# Reworking a Three-Helix Minibinder Against a DUF6957 Domain

## The starting design and how it sits

The target is a DUF6957 domain-containing protein from Pseudomonas, and the sequence used may be a single domain of it. The binder is a minibinder of 63 residues.

Target sequence: MWLSETIKVGKVEAALVADLLSEHGLSLEGDGQPDDVIVETACANNQGQPFYVVRDWLLLDIMVPSDVEDDLKAMGLQPTVVFANTVVYDSKARGSRVGAIRSSFQRVLDDYTFESMHTRFVLAGPGMRKHVSLPALLALENA

Starting design: MIIFLLLAYFSDDPEEGYREYEENYDKVLRYFEENPEYREKYGELFDQLEKVFRKRAEKYRRR

The two are predicted to dock like this:
Amino acid sequence: MWLSETIKVGKVEAALVADLLSEHGLSLEGDGQPDDVIVETACANNQGQPFYVVRDWLLLDIMVPSDVEDDLKAMGLQPTVVFANTVVYDSKARGSRVGAIRSSFQRVLDDYTFESMHTRFVLAGPGMRKHVSLPALLALENA
Amino acid sequence: MIIFLLLAYFSDDPEEGYREYEENYDKVLRYFEENPEYREKYGELFDQLEKVFRKRAEKYRRR
């Protein structure tokens, strides 16, 4: 029901990502290899697991109350998500995809791979890392 | 309790996220009734999340 709309509701989230990218943040490097090399490597490394290769990405550290943070940590998660404006490769579609995407909460961030509970996001090229409060994030989405 | 609505909002799978929201909506409301301090702390966040899910449902129906 929501699948295509939430990923295409990523158009609303693309505007949110653009607003967040207009603020200063910490610049980070991603995987500097050409897209086709990154995709080929990701396909080899992530067989059987959903993954994306993304550009114009943003890591958001979400400031949450301590009891929410504690609950996340008890689940093996951190209050961090990735937004990306460009999907170079979607493993389920086996190709690029129009629209921005957003992850669920972080399980692991290692080198250039952000891993949520069920999905991996390979971070191609440079990106940013910022902090945001949870109320502010939801206010921007509801604007 | 509010954590489950946040997990729904941030879900990788939109259909699972909406289902999780619906499953937990009434549970959070009952928890608010039993826990006034929790309602005071999280009531506005709950309202924001409800608005998000309503807007997403409306956009889907317009197509």

Helix 1 of the binder supplied much of the greasy contact. Its Ile3, Leu6, Leu7 and Phe10 met target residues including Val68, Leu72, Met75, Phe105 and Leu134. Phe10 reached furthest, also touching the target's Ile62, Val81 and Leu137. Just after it, the loop residue Asp12 hydrogen-bonded to the target's Ser104 and Thr119. Helix 3 ran along a second stretch: Lys41 and Tyr42 lay near the target's Asp67, Leu45 and Leu49 met Leu134 and Leu138, and Lys55 and Arg56 worked near the target's chain end.

Every structure and every change in binding described here was computed, not measured at the bench. Each candidate was compared with the running best, which at first was the starting design.

## F10Y, R56E, K59P and Y60K

The first candidate carried four mutations. The binder's Phe10 sat among the target's Ile62, Val81, Phe105, Leu134 and Leu137, and also touched Arg102. Arg56 formed a salt bridge with the target's Glu141, though it lay near the like-charged Arg102. Lys59 and Tyr60 had no steady contact with the target.

If these four mutations were engineered into the binder, the target was predicted to find it a looser partner, so the starting design stayed. Tyr10 kept only Arg102, Phe105 and Leu137, and Glu56 lost the salt bridge, while Lys60 gained contact with the target's Trp2. A polar hydroxyl in a greasy site and a reversed charge beside Glu141 may both have hurt, but the candidate cannot separate them.

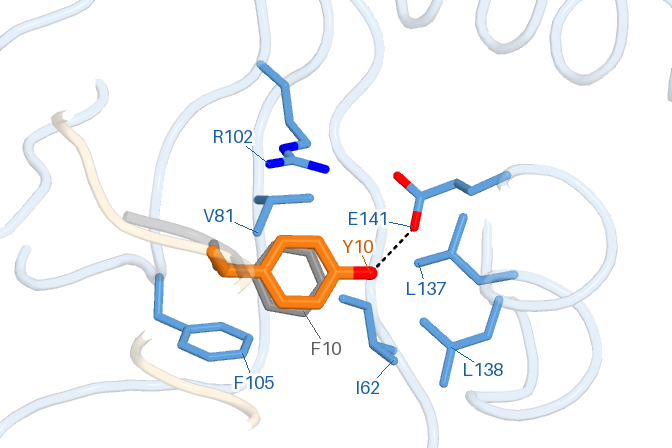
F10Y in close-up, with the old side chain gray, the new one orange and the target's residues, including Phe105, Leu137 and Arg102, in blue. Throughout, dashed lines are the polar contacts of just the one model drawn; a bond that most other predictions lack is treated as absent in the text.

## F10D

This candidate changed Phe10 alone, replacing the aromatic ring amid the target's Ile62, Val81, Phe105, Leu134 and Leu137 with a short acid.

Once the F10D variant was considered, binding was expected to decrease greatly relative to the running best, and the mutation was dropped. The model gave no trustworthy placement, so no new contacts can be read. The likely reason is that a negative charge is poorly suited to a greasy site.

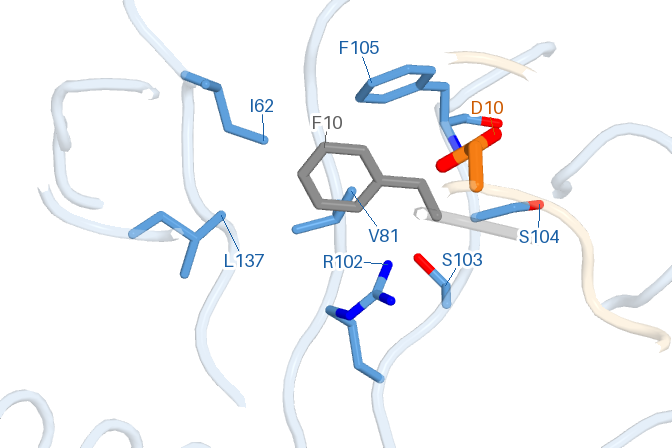
F10D in close-up, with the target's Ile62, Val81, Phe105 and Leu137 among the residues drawn.

## L49N

The binder's Leu49, on helix 3, rested against the target's Leu138. Asparagine is similar in size but polar.

There was reason to expect that L49N would make binding to the target much weaker, and the running best was unchanged. Again the predicted complex was too uncertain to yield contacts. The loss probably reflects a polar amide replacing a greasy side chain opposite a leucine.

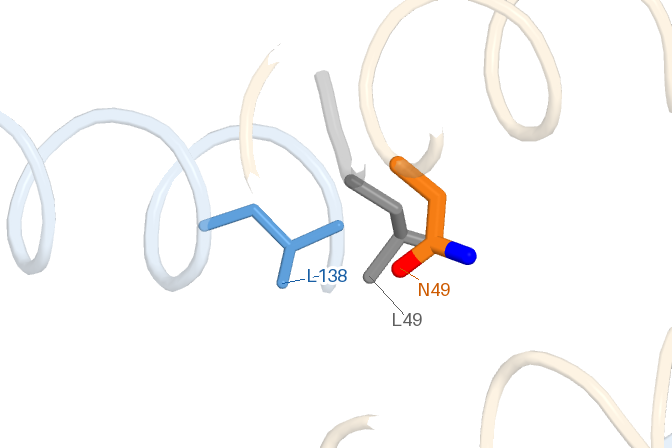
L49N in close-up, with the target's Leu138.

## K55I

The side chain of the binder's Lys55 hydrogen-bonded to the backbone of the target's Glu141, Asn142 and Ala143. Isoleucine cannot form such bonds.

With K55I introduced, the binder was predicted to become neither a tighter nor a weaker binder, and the mutation was not kept. Ile55 had no steady contact with the target. Elsewhere, Tyr9 gained a hydrogen bond to the target's Asn142, while Gln48 and Val52 lost backbone hydrogen bonds to it. The gain may have offset some of the loss, but the contacts do not settle why the balance came out even.

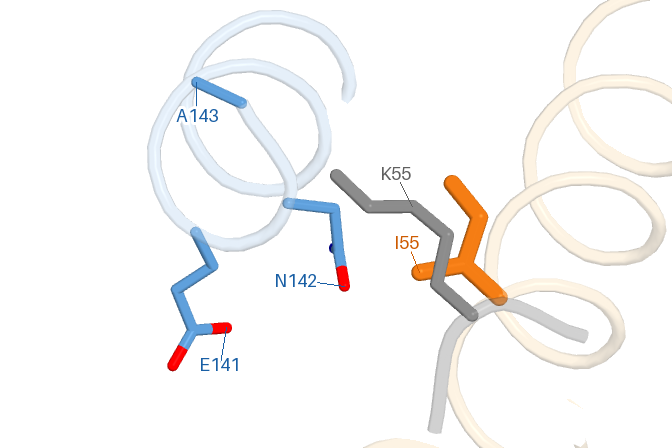
K55I in close-up, with the target's Glu141, Asn142 and Ala143.

## I3L, K51R, R56Y and K59R

Here the binder's Ile3 touched the target's Asp71, Leu72 and Met75, and Arg56 held its salt bridge with Glu141. Lys51 made only slight contact with Asn142, and Lys59 made none that was steady.

The target was predicted to find this candidate a looser partner, so the starting design still stood. Leu3 no longer reached Met75. Tyr56 kept a hydrogen bond to Glu141 but, being uncharged, could not keep the salt bridge, which may be part of the loss. The four mutations came together, so none can be blamed alone.

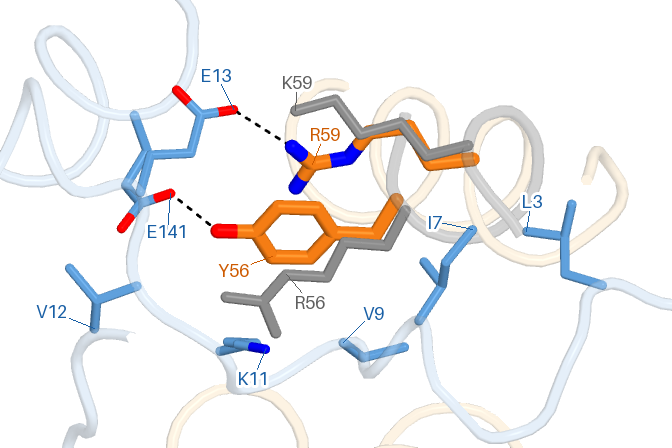
R56Y and K59R in close-up, with the target's Glu141, Ile7 and Glu13 among the residues drawn.

## D12E

The side chain of the binder's Asp12, in the loop after helix 1, hydrogen-bonded to Ser104, including its backbone, and to Thr119 of the target. Glutamate keeps the charge and adds one carbon of length.

Binding of the D12E variant was expected to increase relative to the running best, so D12E was carried forward. Glu12 kept the old hydrogen bonds and added one to the target's Ser116. It also touched Ser103 and Phe121, and its backbone bonded to that of Gly10. The longer side chain probably allowed the wider reach.

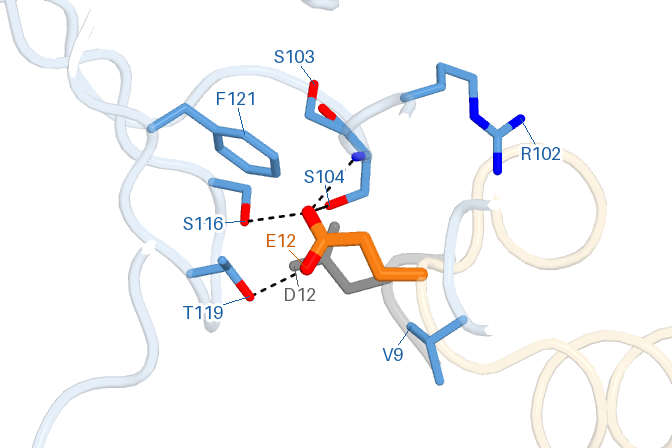
D12E in close-up, with the target's Ser103, Ser104, Ser116, Thr119 and Phe121 among the residues drawn.

## Y9I

With Glu12 in place, the next candidate altered Tyr9 on helix 1. This residue touched the target's Leu138 and Glu141 and hydrogen-bonded to Glu141, while its backbone bonded to Arg102.

There was reason to expect that Y9I would make binding to the target weaker, and it was set aside. Ile9 kept only a faint contact with Arg102, and the backbone hydrogen bond from the binder's Ser11 to Arg102 was also lost. Isoleucine has no hydroxyl with which to replace tyrosine's hydrogen bond, a plausible contributor.

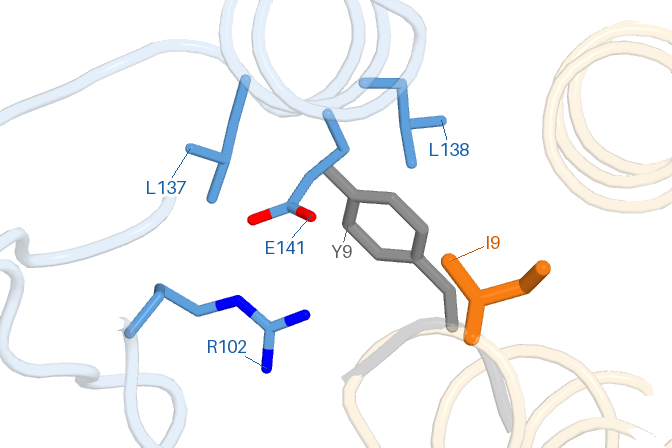
Y9I in close-up, with the target's Arg102, Leu137, Leu138 and Glu141.

## R63Q

Arg63, at the binder's tail, touched the target's Thr6. Glutamine is shorter and uncharged.

With R63Q introduced, the binder was predicted to become neither a tighter nor a weaker binder, and the running best remained. Gln63 had no steady contact with the target, which suggests that the arginine's touch on Thr6 contributed little.

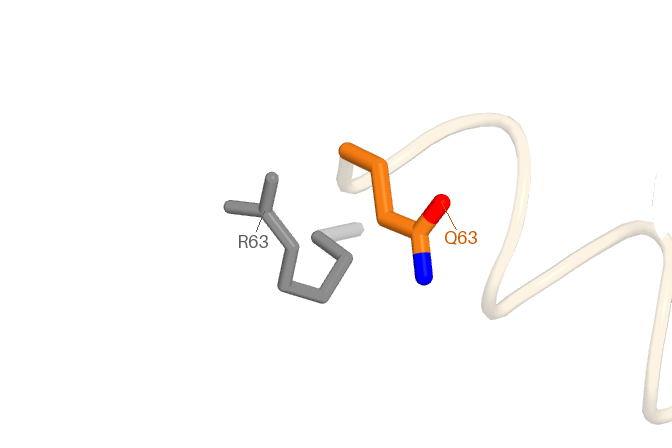
R63Q in close-up, with the old binder laid onto the new pose and no target residue close enough to be drawn.

## F10K, S11D, E15K and R63G

Phe10 still filled its greasy site on the target. The backbone of the binder's Ser11 bonded to Arg102, Glu15 touched Ile7, and Arg63 touched Thr6.

The target was predicted to find this candidate a much looser partner, and none of its mutations was kept. No dependable pose emerged. Lysine's positive charge is a poor match for the greasy site around position 10 and may have contributed, though the other three changes prevent a firm assignment.

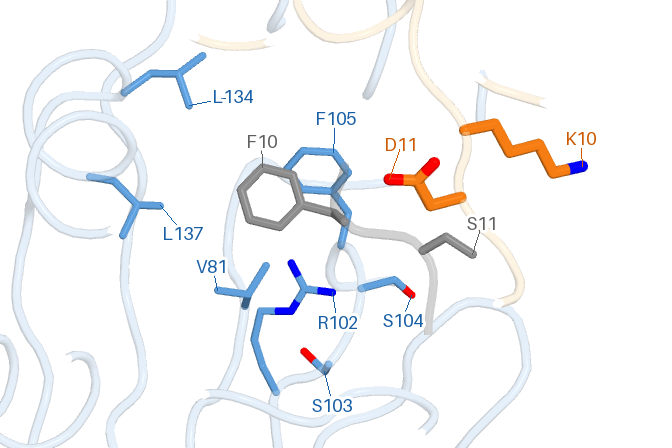
F10K and S11D in close-up, with the variant laid onto the earlier design's pose and the target's Val81, Arg102, Ser104 and Phe105 among the residues drawn.

## Y42H

The binder's Tyr42, on helix 3, touched the target's Pro65, Asp67 and Val68 and hydrogen-bonded to Asp67. Histidine is smaller but can still hydrogen-bond.

Binding of the Y42H variant was expected to stay level with the running best, which was retained. His42 kept Pro65 and the hydrogen bond to Asp67 but lost Val68. The preserved hydrogen bond may explain why the smaller ring was tolerated.

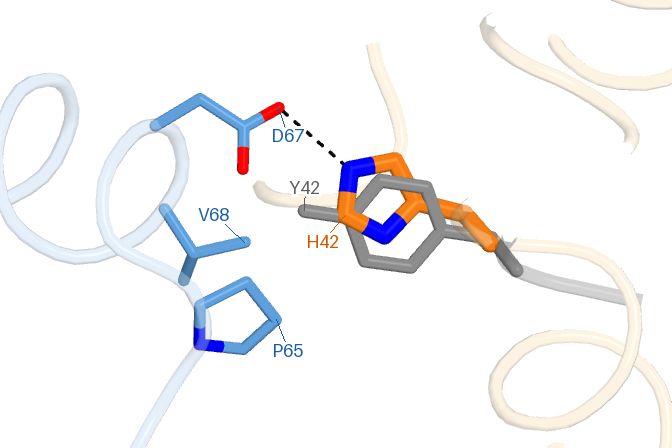
Y42H in close-up, with the target's Pro65, Asp67 and Val68.

## F4Y

Phe4, on the binder's helix 1, only grazed the target's Met75. Tyrosine adds a hydroxyl to the same ring.

There was reason to expect that F4Y would make binding to the target neither stronger nor weaker, so it was not adopted. Tyr4 grazed Met75 just as before, and Ile3 now touched it too. The shared aromatic ring is the likely reason so little changed.

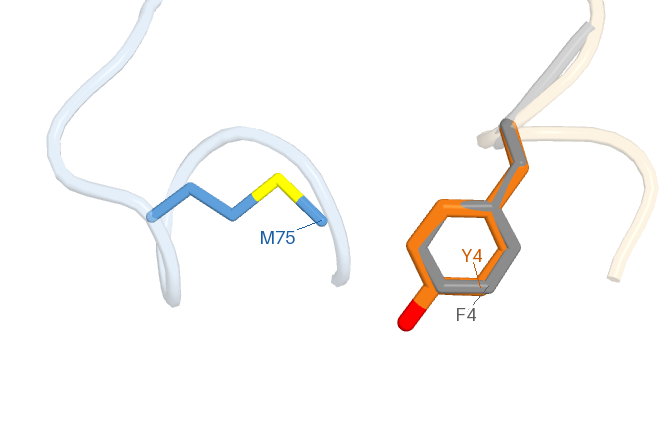
F4Y in close-up, with the target's Met75.

## I3V

In the running best, the binder's Ile3 rested on the target's Asp71 and Leu72. Valine is one carbon smaller and equally greasy.

With I3V introduced, the binder was predicted to become neither a tighter nor a weaker binder, and Ile3 stayed. Val3 kept both contacts, as might be expected of so similar a side chain.

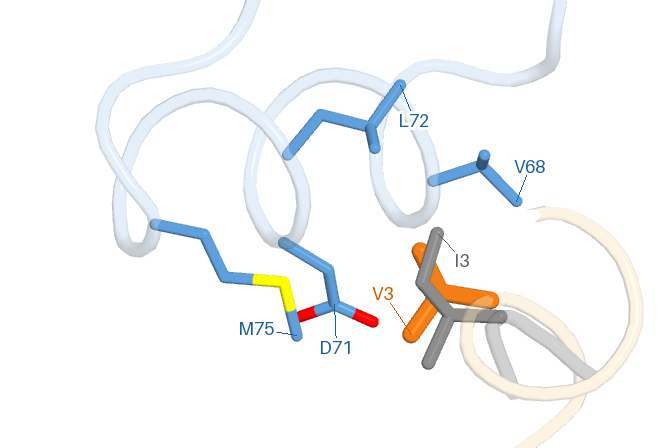
I3V in close-up, with the target's Val68, Asp71, Leu72 and Met75.

## E12A

This candidate removed most of the Glu12 side chain, which hydrogen-bonded to the target's Ser104, Ser116 and Thr119 and touched Ser103 and Phe121.

The target was predicted to find the E12A variant a much looser partner, and Glu12 was retained. Ala12 had no steady contact with the target. Alanine offers neither the charge nor the length of glutamate, so the loss of the hydrogen bonds is the probable cause.

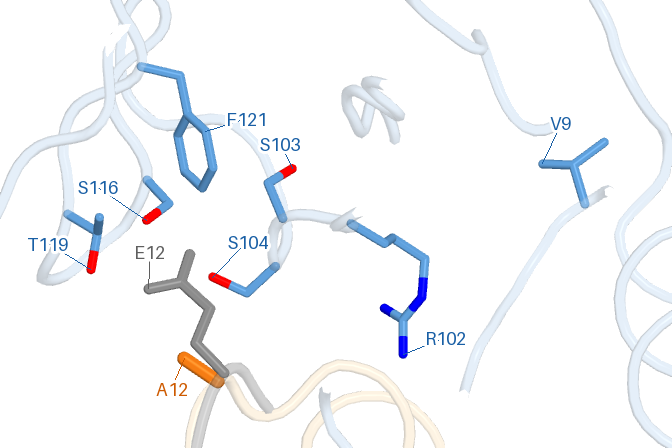
E12A in close-up, with the target's Ser103, Ser104, Ser116, Thr119 and Phe121 among the residues drawn.

## L6I, Y9I, S11A and Y42H

Two mutations already seen singly, Y9I and Y42H, returned beside two new ones. The binder's Leu6 touched the target's Val68 and Leu134, and the backbone of Ser11 bonded to Arg102. Tyr9 and Tyr42 had the contacts described earlier.

Binding of this candidate was expected to increase relative to the running best, and all four mutations were carried forward with Glu12. Ile6 touched Val68 and Phe105, Ala11 kept the backbone hydrogen bond to Arg102, and His42 kept Pro65 and Asp67. Ile9 still barely met Arg102. Alone, Y9I had been predicted to weaken binding and Y42H to leave it level, so the gain must rest on L6I, S11A or the combination. Which one remains unknown.

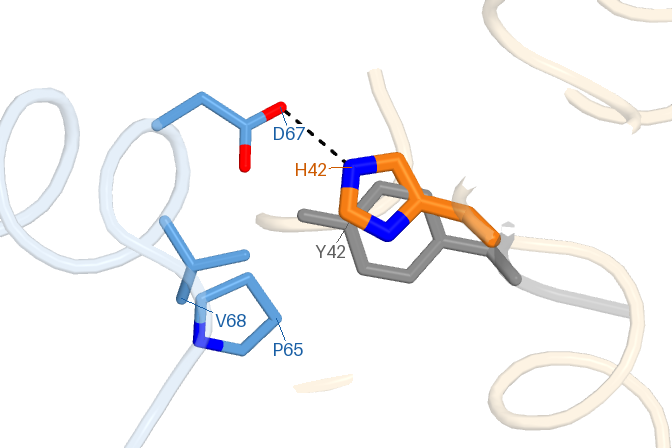
Y42H in close-up, with the target's Pro65, Asp67 and Val68.

## E12L, P14E, L45F and K55E

On the new background, Glu12 kept its hydrogen bonds to the target's serines and Thr119. The binder's Pro14 touched Trp2, Leu45 touched Leu134, and Lys55 hydrogen-bonded to the backbone of Glu141, Asn142 and Ala143.

There was reason to expect that these mutations would make binding to the target much weaker, and all were dropped. The predicted pose was unreliable. Leucine cannot replace glutamate's hydrogen bonds, and K55E puts a negative charge near Glu141; either may have mattered, but the changes were not separated.

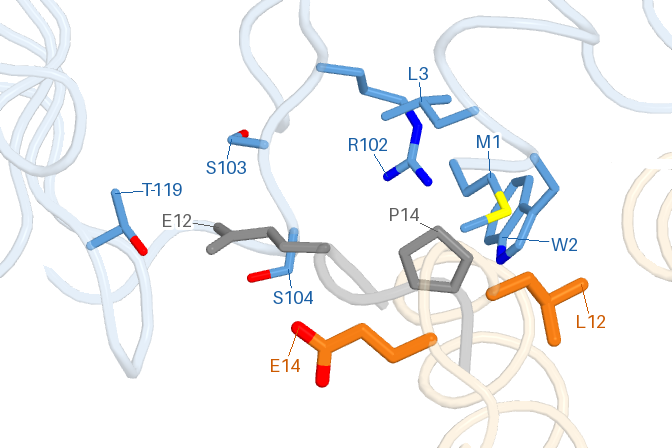
E12L and P14E in close-up, with the variant laid onto the earlier design's pose and the target's Trp2, Ser103, Ser104 and Thr119 among the residues drawn.

## E37G

Glu37, on the binder's helix 3, had no steady contact with the target.

With E37G introduced, the binder was predicted to become neither a tighter nor a weaker binder, and the mutation was not kept. Gly37 made no steady contact either, consistent with a position away from the interface.

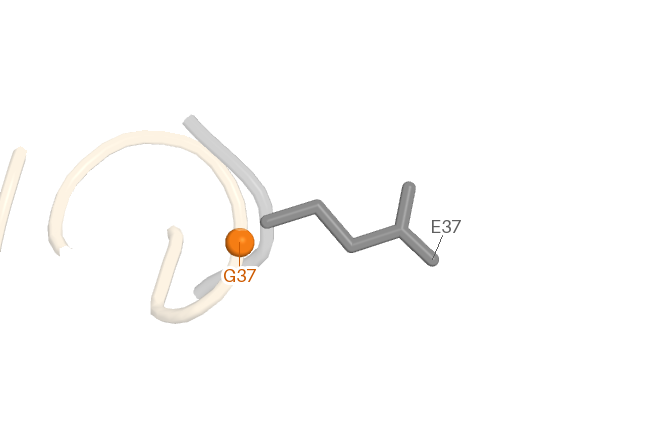
E37G in close-up, with no target residue close enough to be drawn.

## E50V

Glu50, also on helix 3, likewise lacked steady contact with the target. Valine exchanges its charge for a small greasy side chain.

The target was predicted to find the E50V variant an unchanged partner, and the running best stood. Val50 gained no steady contact, so there was little at the interface to alter.

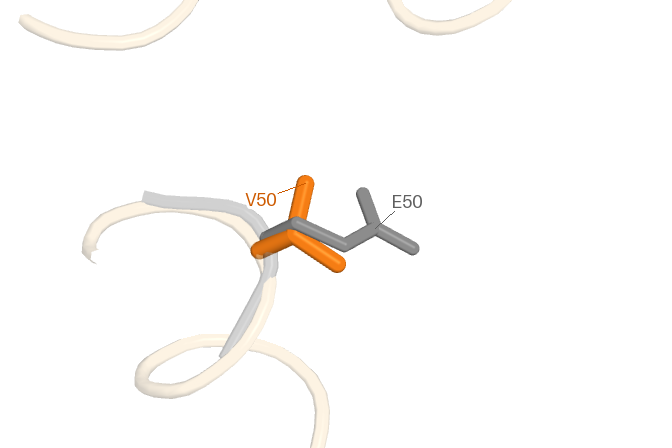
E50V in close-up, with no target residue close enough to be drawn.

## K59E

Lys59, near the end of the binder, made only a slight contact with the target's Thr6. Glutamate reverses its charge.

Binding of the K59E variant was expected to stay level with the running best, and Lys59 was kept. Glu59 had no steady contact, which suggests that the charge here matters little.

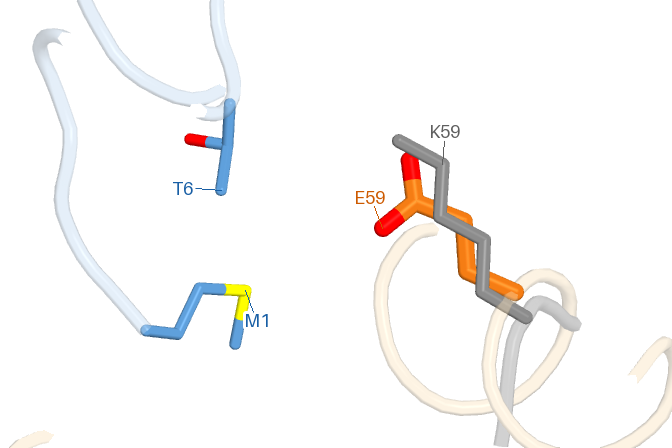
K59E in close-up, with the target's Met1 and Thr6.

## F4Y on the later background

The same mutation was tried again on the improved design, where Phe4 now rested more firmly on the target's Met75.

There was reason to expect that F4Y would make binding to the target neither stronger nor weaker, and Phe4 remained. Tyr4 kept the contact with Met75, again consistent with one aromatic ring standing in for another.

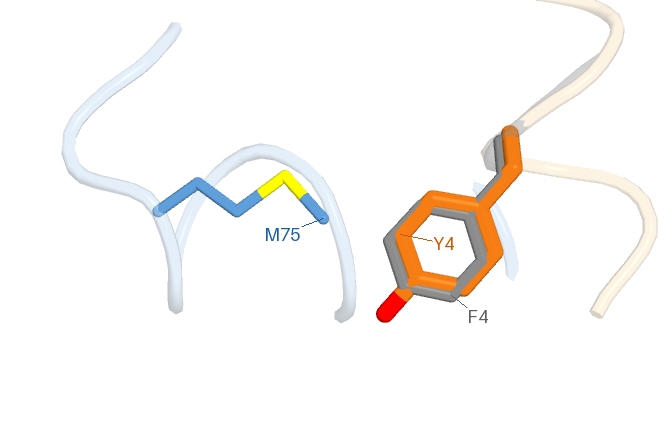
F4Y in close-up on the later background, with the target's Met75.

## The final design

The overall best was the candidate combining D12E with L6I, Y9I, S11A and Y42H. It was predicted to bind far more strongly than the starting design, with a confidently modelled interface.

Final design: MIIFLILAIFAEDPEEGYREYEENYDKVLRYFEENPEYREKHGELFDQLEKVFRKRAEKYRRR

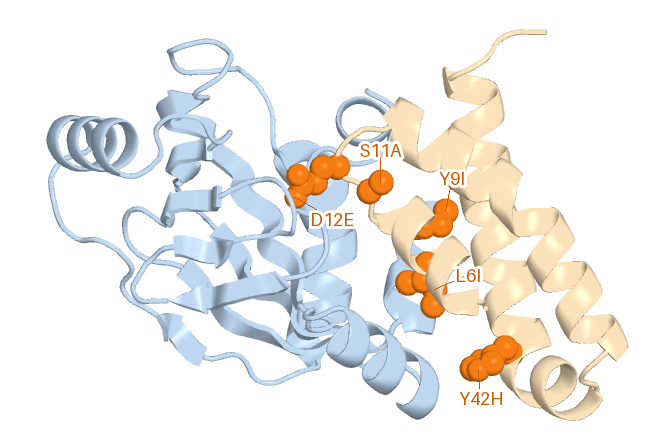
The whole final complex, with the target in pale blue, the binder in pale orange and the side chains that differ from the start shown as orange spheres.

## What this target wants from a binder

The predictions favor a greasy, aromatic anchor at position 10, facing the target's Ile62, Val81, Phe105, Leu134 and Leu137. Aspartate there was predicted to be severely harmful on its own; lysine and tyrosine appeared only in losing combinations. Position 49 also favors a greasy side chain against Leu138, since asparagine fared very badly.

At position 12 they favor an acid long enough to reach Ser104, Ser116 and Thr119. Glutamate outdid aspartate, alanine was predicted to lose heavily, and leucine failed in a group.

Position 3 accepts isoleucine or valine, and position 4 accepts phenylalanine or tyrosine. Position 42 tolerates tyrosine or histidine, both of which hydrogen-bond to Asp67. Position 9 depends on its surroundings: isoleucine was unfavorable alone yet present in the best design. Isoleucine at 6 and alanine at 11 belong to that winning set, but their separate effects are untested.

Arginine at 56 pairs with Glu141, and both combinations that replaced it were predicted to be worse, though neither isolates it. Lysine at 55 makes several hydrogen bonds, yet isoleucine matched it in the starting design, so its contacts alone do not prove its importance.

Positions 37, 50, 59 and 63 tolerated the single changes tried and offer little obvious leverage. The clearest things to avoid are an acid at position 10, a polar amide at position 49 and the loss of the acid at position 12.